Side-chain substitutions in a minibinder against a DUF192 protein

The target was a DUF192 domain-containing protein from Actinomycetota, possibly represented here by a single domain.

Target sequence: MSWLVSEARVLASAESATTRTERRRGLLGRTGIEGAYVIDPCRWVHTVGMKFPIDVAFLDGDGVVVRTAQMPRHRVGLPMLRARSVIEAEAGAFARWGLCVGDTIEVRCDSTATTADQA

Starting minibinder, 90 residues: NIVYSEAEKRAFLEYVVEKNPKGDFIEDFKKGQAVGTVVDGNYTVNVVMRIEKRGDEEYAVVDLSLARKGSKKALMSVTLDLNLDELDRQ

Structure prediction before any mutation:
């Protein structure tokens, strides 16, 4: 179980893409997601063939959000050259979580130890 | 006739990204390309992007062409070849 954390506040649960195929696929084929989908490395996003619109955050190598966008289905973005990783969520999720440009985001993994998941 | 450095091309792409708050283009299904136009005041940037497979890697080939609105003459044109798998190899 993984979590998005910013300055001691837990923003959302998180899933991570762990293979090149998963990084390329993203949320394609799904009808939605609770929480965030973390893609690392990644600097390019598209929604061609997706079933729902998404919020997208581009993070630099220090985990700082450098850009966000809300993307409708069936669109192709431009590569974000400063990005290291991407966070995707259902459209509107970032507003609910308070995720903003300038935030530093950590992905914290909880392998059943509670001390690693403190906000 | 102007030759742009990679740094200058990258700066131009970053400018285009900043002026495109929606971040979206429509795929041209017949050619496998994404096309769009970004407007900044009296200027437009025409964008054409395609994905190329090069061995086991994929590249975004991005063409950017800046012009004044209503002009066919480009003020600046660049092409970027961007390795979409670059960070996997670090």
């Amino acid at each position: 179980m993984s979590w998005l954390v910013s300055e001691a506040r837990v923003l959302a649960s998180a899933e991570s893409a762990t293979t090149r195929t998963e990084r390329r696929r993203g949320l394609l084929g799904r009808t939605g997601i609770e929480g965030a989908y973390v893609i690392d490395p990644c600097r390019w996003v598209h929604t061609v063939g997706m079933k729902f619109p998404i919020d997208v955050a581009f993070l630099d190598g220090d985990g700082v959000v450098v850009r966000t966008a809300q993307m409708p289905r069936h669109r192709v973005g431009l590569p974000m050259l400063r990005a290291r990783s991407v966070i995707e969520a259902e459209a509107g999720a970032f507003a609910r979580w308070g995720l903003c440009v300038g935030d530093t985001i950590e992905v914290r993994c909880d392998s059943t130890a509670t001390t690693a998941d403190q906000a | 006739n102007i030759v742009y450095s990679e740094a200058e091309k990258r700066a131009f792409l970053e400018y285009v990204v900043e002026k495109n708050p929606k971040g979206d283009f429509i795929e041209d299904f017949k050619k496998g390309q994404a096309v769009g136009t970004v407007v900044d005041g009296n200027y437009t940037v025409n964008v054409v992007m395609r994905i190329e497979k090069r061995g086991d890697e994929e590249y975004a080939v991005v063409d950017l062409s800046l012009a004044r609105k209503g002009s066919k003459k480009a003020l600046m044109s660049v092409t970027l070849d961007l390795n979409l798998d670059e960070l996997d190899r670090q």

The site on the target combined hydrophobic side chains (Trp44, Val48, Met71, Val76, Leu78, Pro79 and Leu81) with several arginines, including Arg20 and Arg24 in a helical region. All structures and binding effects described here were computed, and none was measured. Each variant was built from and compared with the incumbent, the best design at that point. Substituted positions always belong to the binder.

(1) The verdict on asparagine in place of Gly23 was greatly reduced predicted binding. This loop glycine had grazed target Arg67, Met71, Val76 and Gly77, and the variant could not be placed reliably on the target. The loop may need glycine's small size or its unusual backbone freedom.

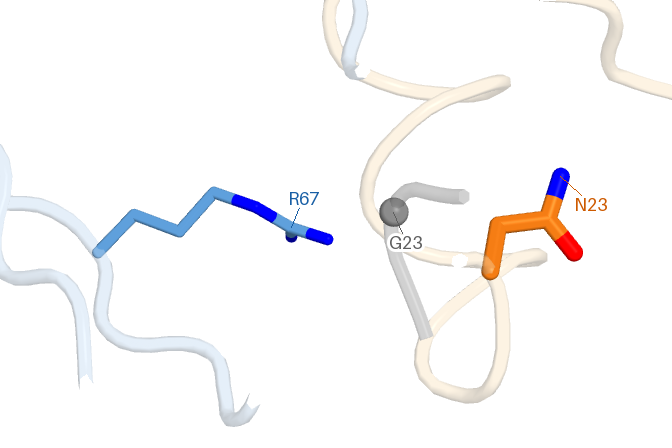
Asparagine (orange) in place of Gly23 (gray), overlaid on the earlier pose beside target Arg67 (blue). Only one of the repeated predictions is pictured each time, with dashes for its possible hydrogen bonds; the text follows the consensus of the predictions, so the two can differ.

(2) The binder received glutamine in place of Gly23, proline in place of Glu57 and arginine in place of Glu86. Severe impairment was predicted, with no dependable pose. Glu57 in strand 4 and loop residue Glu86 had lain near target Arg20 and Arg43, respectively. Losing the glycine again may have sufficed, although strand distortion or charge repulsion could have contributed.

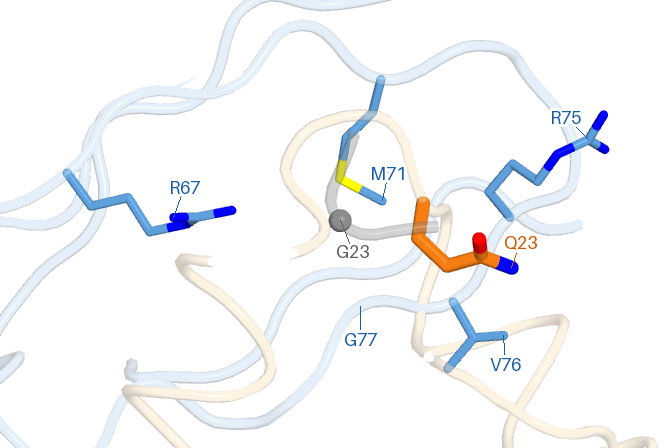
Glutamine in place of Gly23, overlaid on the earlier pose with target Arg67, Met71, Val76 and Gly77.

(3) Modelled binding with tyrosine in place of Glu18 was heavily impaired, and the bound arrangement became uncertain. This helix 1 glutamate had only brushed target Arg67. Its charge may have helped, but so slight a contact did not explain the loss.

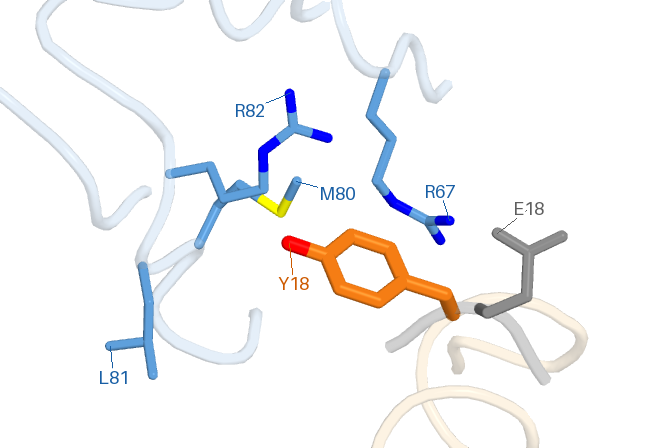
Tyrosine in place of Glu18, overlaid on the earlier pose with target Arg67, Met80, Leu81 and Arg82.

(4) Lysine in place of Ile51 sharply decreased predicted affinity. The strand 3 isoleucine had rested against target Trp44, whereas the variant had no reliable pose. A positive charge was probably ill suited to a hydrophobic contact within an arginine-rich site.

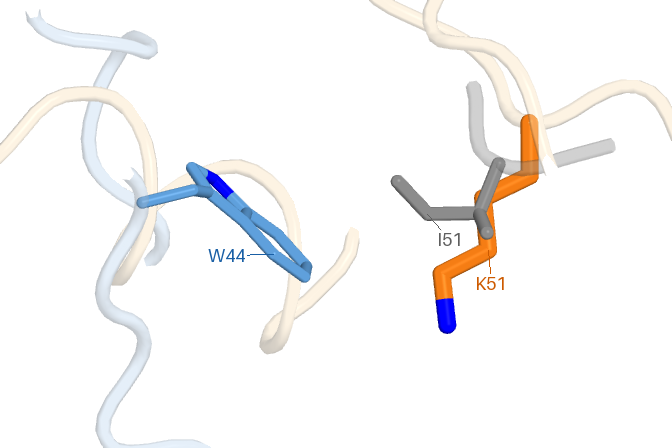
Lysine in place of Ile51, overlaid on the earlier pose beside target Trp44.

(5) For tyrosine in place of Leu13, asparagine in place of Val17 and tyrosine in place of Asn83, the verdict was reduced predicted binding. In helix 1, Leu13 had covered target Leu78 and Leu81, and Val17 target Arg67 and Leu78. Asn83 in strand 5 had made a backbone hydrogen bond to target Arg43. Disrupted helix packing was plausible, but the pose was uncertain and no substitution could be singled out.

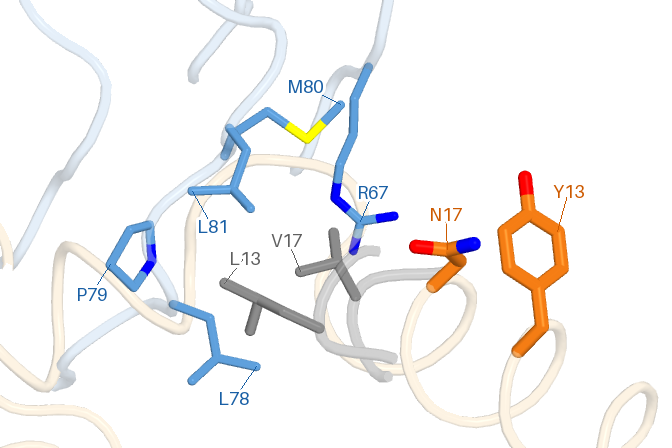
Asparagine in place of Val17 and tyrosine in place of Leu13, overlaid on the earlier pose with target Arg67, Leu78 and Leu81.

(6) The binder was given leucine in place of Ala60, and a large enhancement in computed binding followed. From strand 4, alanine had scarcely reached target Pro79; leucine packed against both Pro79 and Trp44, apparently filling a hydrophobic gap. Binder Met49 moved from those residues to target Val76 and Leu78. Binder Glu86 gained a backbone hydrogen bond to target Arg43, while binder Asp56 lost its own to target Arg20. This variant became the incumbent.

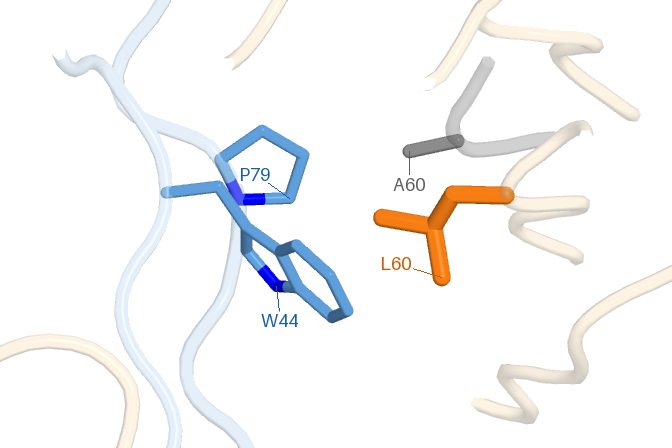
Leucine in place of Ala60, with target Trp44 and Pro79.

(7) Predicted binding with tyrosine in place of Ile51 was roughly preserved, and the incumbent stood. Packing against target Trp44 lapsed, as did a salt bridge from binder Glu14 to target Arg82. With binder Leu60 now covering the tryptophan, the isoleucine contact may have become dispensable.

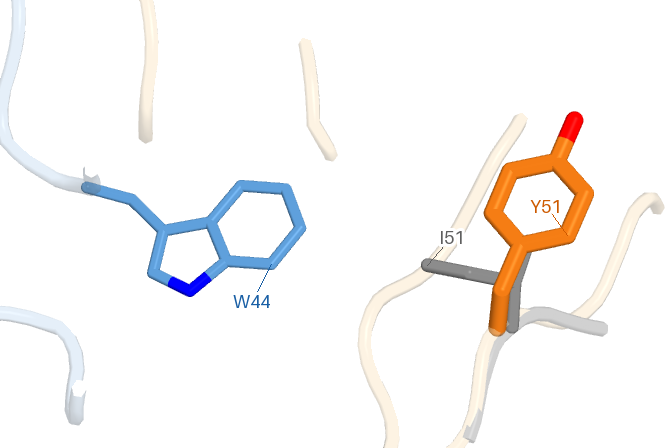
Tyrosine in place of Ile51, with target Trp44.

(8) Together, phenylalanine in place of Asp24, glycine in place of Asp88 and proline in place of Arg89 increased predicted affinity. In strand 1, Phe24 lay against target Met71 and Gly77, where aspartate had met Gly77 and Leu78. In the tail, Gly88 gave up a salt bridge to target Arg24 and a backbone hydrogen bond to target Arg23. Pro89, replacing a loosely engaged residue, packed against target Trp44 and made a main-chain hydrogen bond with target Arg24. Added nonpolar contact may explain the joint gain, and all three were carried forward.

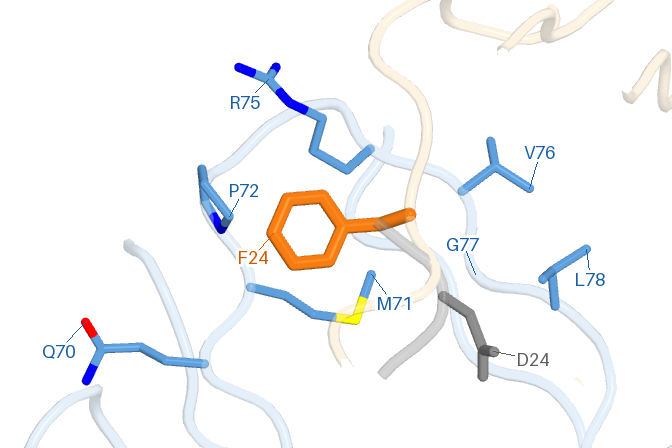
Phenylalanine in place of Asp24, with target Met71, Gly77 and Leu78.

(9) The verdict on methionine in place of both Asp28 and Gly88, with asparagine in place of Gln90, was much weaker predicted binding. Asp28 in strand 1 had touched target Val48, and terminal Gln90 had hydrogen-bonded to target His46 and Glu88. Methionine at position 88 may have crowded the target loop around Pro41, but without a trustworthy pose the cause remained open.

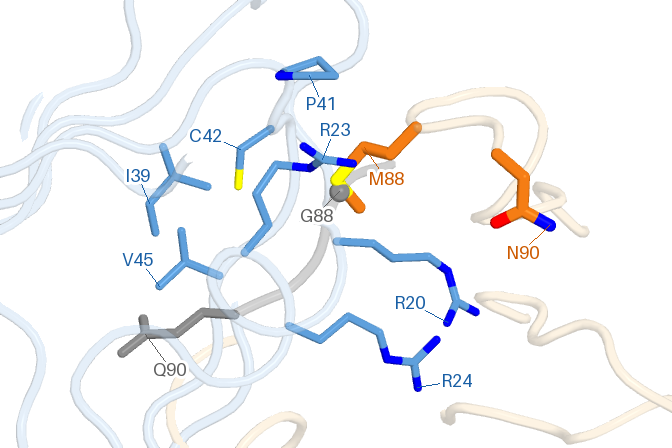
Asparagine in place of Gln90 and methionine in place of Gly88, overlaid on the earlier pose with target Arg24, Ile39 and Pro41.

(10) The binder took phenylalanine in place of Leu13, leucine in place of Ile26 and isoleucine in place of Gln90. Computed binding fell steeply. Phe13 added contact with target Leu78, and Leu26 a main-chain hydrogen bond with target Val76, but Ile90 kept none of glutamine's interactions. Binder Met49 and Val62 also left target Gly77 and Pro79, respectively. Either the lost polar anchor or the disturbed packing could have been responsible.

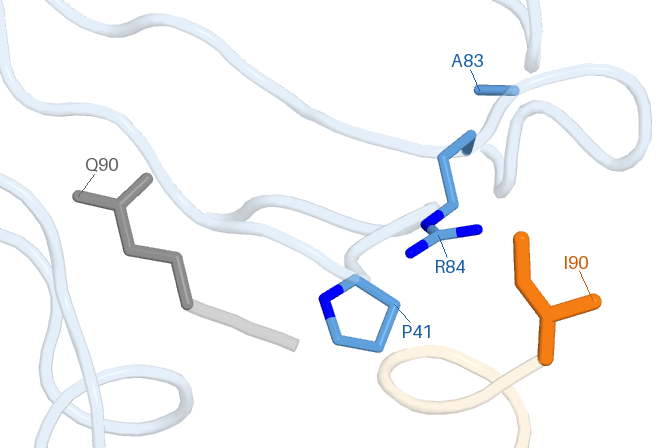
Isoleucine in place of Gln90, with the earlier binder overlaid on the new pose near target Pro41, Ala83 and Arg84.

(11) Modelled binding with glutamate in place of Ile26 was essentially unchanged, and the substitution was not retained. This strand 1 position, previously marginal to the interface, formed a salt bridge with target Arg75. The cost of desolvating the charges may have offset their attraction.

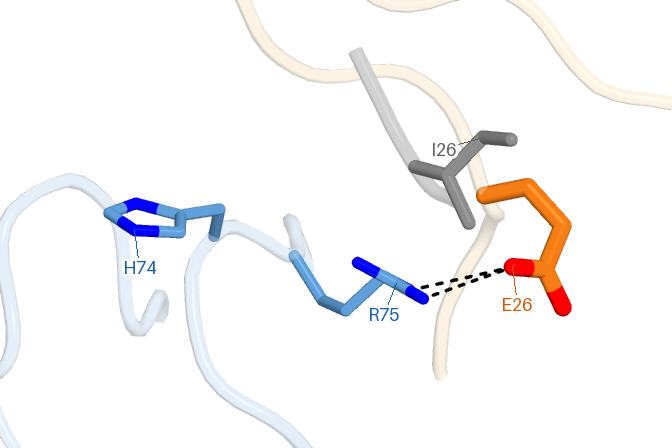
Glutamate in place of Ile26, with target His74 and Arg75.

(12) Tryptophan in place of Phe25 decreased predicted affinity. The larger ring reached target Met71 and Gly77, but the main-chain hydrogen bond to target Val76 disappeared, along with the salt bridge from binder Asp85 to target Arg24. The extra bulk probably disturbed the pairing of strand 1 with the target.

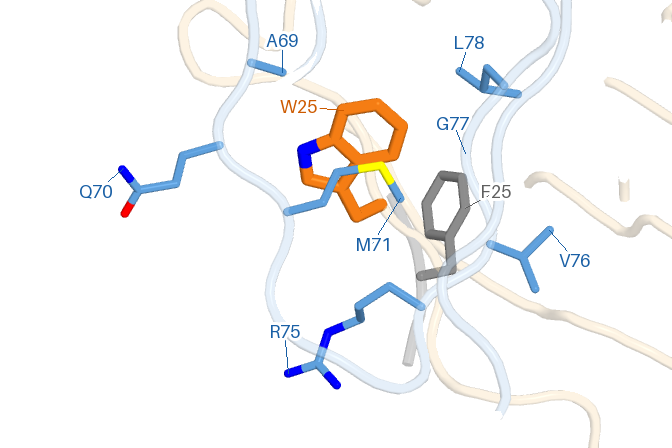
Tryptophan in place of Phe25, with target Met71, Val76 and Gly77.

(13) The verdict on isoleucine in place of Ala34 was reduced computed binding. The strand 2 alanine had fitted against target Val76, whereas isoleucine held no lasting contact, and binder Met49 lost target Val76 and Gly77. Although helix 1 gained packing against target Leu78, the branched side chain seemed too large for its position.

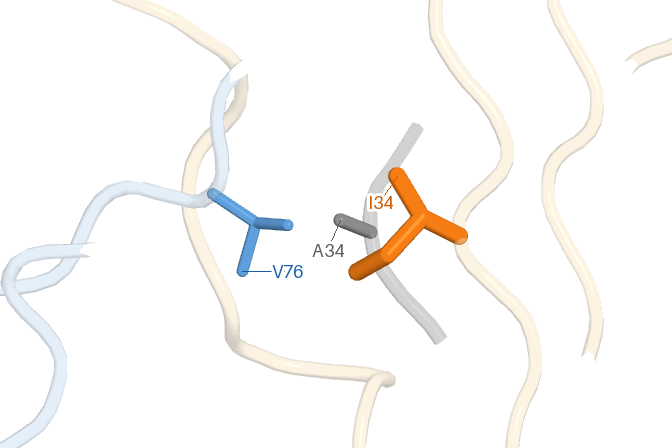
Isoleucine in place of Ala34, with target Val76.

(14) The binder received tyrosine in place of Leu13, this time alone, and impairment was predicted. Tyrosine kept target Pro79 and Leu81, added Leu78 and hydrogen-bonded to the proline's backbone. However, binder Glu14 lost its packing against target Arg82, and binder Glu86 its bond to target Arg43, suggesting that the ring was accommodated at a cost elsewhere.

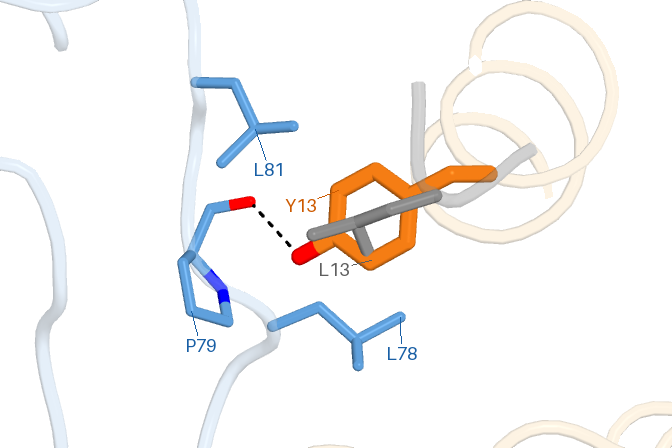
Tyrosine in place of Leu13, with target Leu78, Pro79 and Leu81.

(15) Expected binding with valine in place of Phe29 was about the same, leaving the incumbent in place. This loop position ceased to pack against target Trp44 and Val76. New contacts may have compensated: helix 1 met target Leu78, and binder Phe24 made a main-chain hydrogen bond with target Val76.

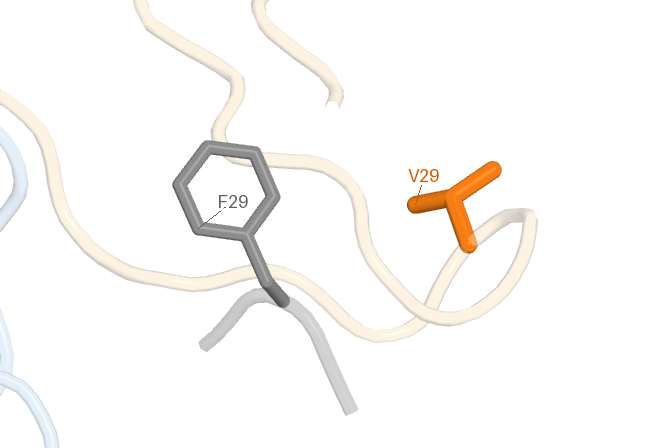
Valine in place of Phe29, with the earlier binder overlaid on the new pose and no target residue near enough to draw.

(16) Aspartate in place of Phe25 greatly decreased predicted affinity. It merely skirted target His74 and Arg75 and, like tryptophan, lost the main-chain bond to target Val76. Binder Ala34 and Val62 also parted from target Val76 and Pro79, respectively. A suitably sized hydrophobic side chain appeared necessary to seat this strand.

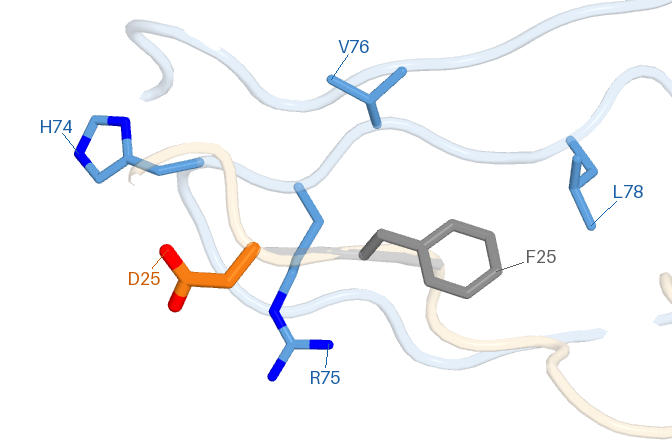
Aspartate in place of Phe25, with target His74, Arg75, Val76 and Leu78.

(17) The verdict on tyrosine in place of Glu27 was improved predicted binding. Glutamate had hardly engaged target Val76; tyrosine packed against target Val48 and Val76 and formed a main-chain hydrogen bond with target His74. The ring presumably suited this nonpolar patch and helped extend the pairing of strand 1. Binder Pro21 also gained a backbone hydrogen bond to target Arg67. The variant became the incumbent.

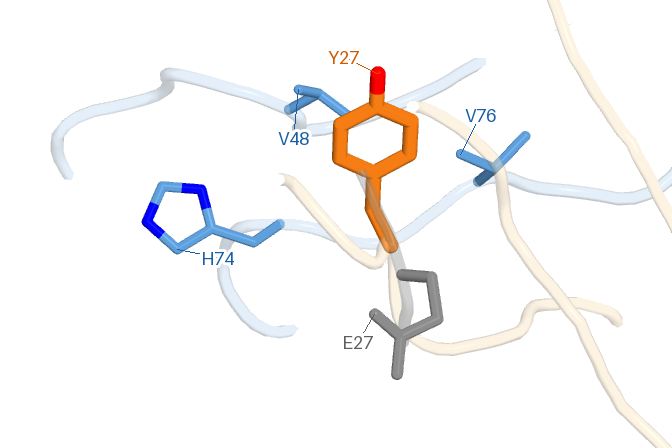
Tyrosine in place of Glu27, with target Val48, His74 and Val76.

(18) The binder was given tyrosine in place of Lys22, leucine in place of Phe25 and glutamine in place of Asp56, and weaker modelled binding followed. Unlike lysine, Tyr22 packed extensively and bonded to the backbone of target Val45 and Leu78. Leu25 preserved the bond to target Val76, while loop residue Gln56 lost a faint contact with target Arg20. Binder Pro21 and Gly23 lost their backbone bonds to target Arg67 and Leu78, respectively, so rearrangement of their loop may have outweighed the gains.

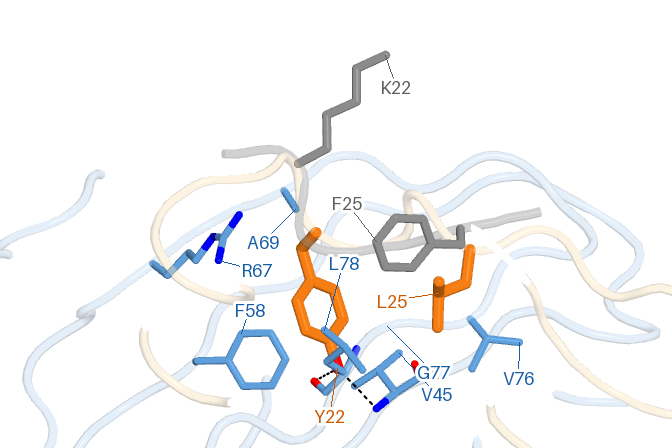
Tyrosine in place of Lys22 and leucine in place of Phe25, with target Val45, Phe58, Val76 and Leu78.

The best design overall was variant 17, which carried Phe24, Tyr27, Leu60, Gly88 and Pro89. It was predicted to bind far better than the start, through a confidently modelled interface.

Final sequence: NIVYSEAEKRAFLEYVVEKNPKGFFIYDFKKGQAVGTVVDGNYTVNVVMRIEKRGDEEYLVVDLSLARKGSKKALMSVTLDLNLDELGPQ

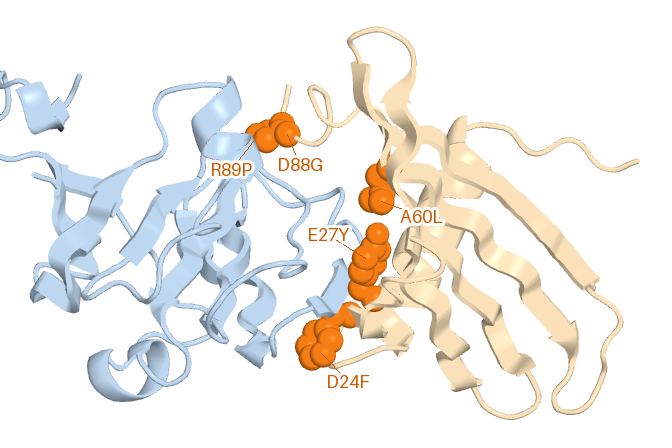
The final complex, with the target pale blue, the binder pale orange and side chains differing from the start as orange spheres.

The predictions favored a binder that paired its backbone with target His74, Val76 and Leu78 and surrounded that pairing with well-fitted hydrophobic side chains. The clearest preferences were leucine at position 60, against target Trp44 and Pro79, and tyrosine at 27, against target Val48 and Val76. Phe24, Gly88 and Pro89 were supported only as a group. Position 25 did best with phenylalanine and position 13 with leucine, while 23 and 34 favored the small glycine and alanine. At the periphery, the binder's acidic Glu14, Glu58 and Asp85 met target arginines, and Glu18 was worth keeping, although an added salt bridge at 26 brought no clear benefit. The predictions argued against aspartate at 25 or lysine at 51, against extra bulk at 13, 23, 25 or 34, and against new contacts gained at the expense of existing backbone hydrogen bonds.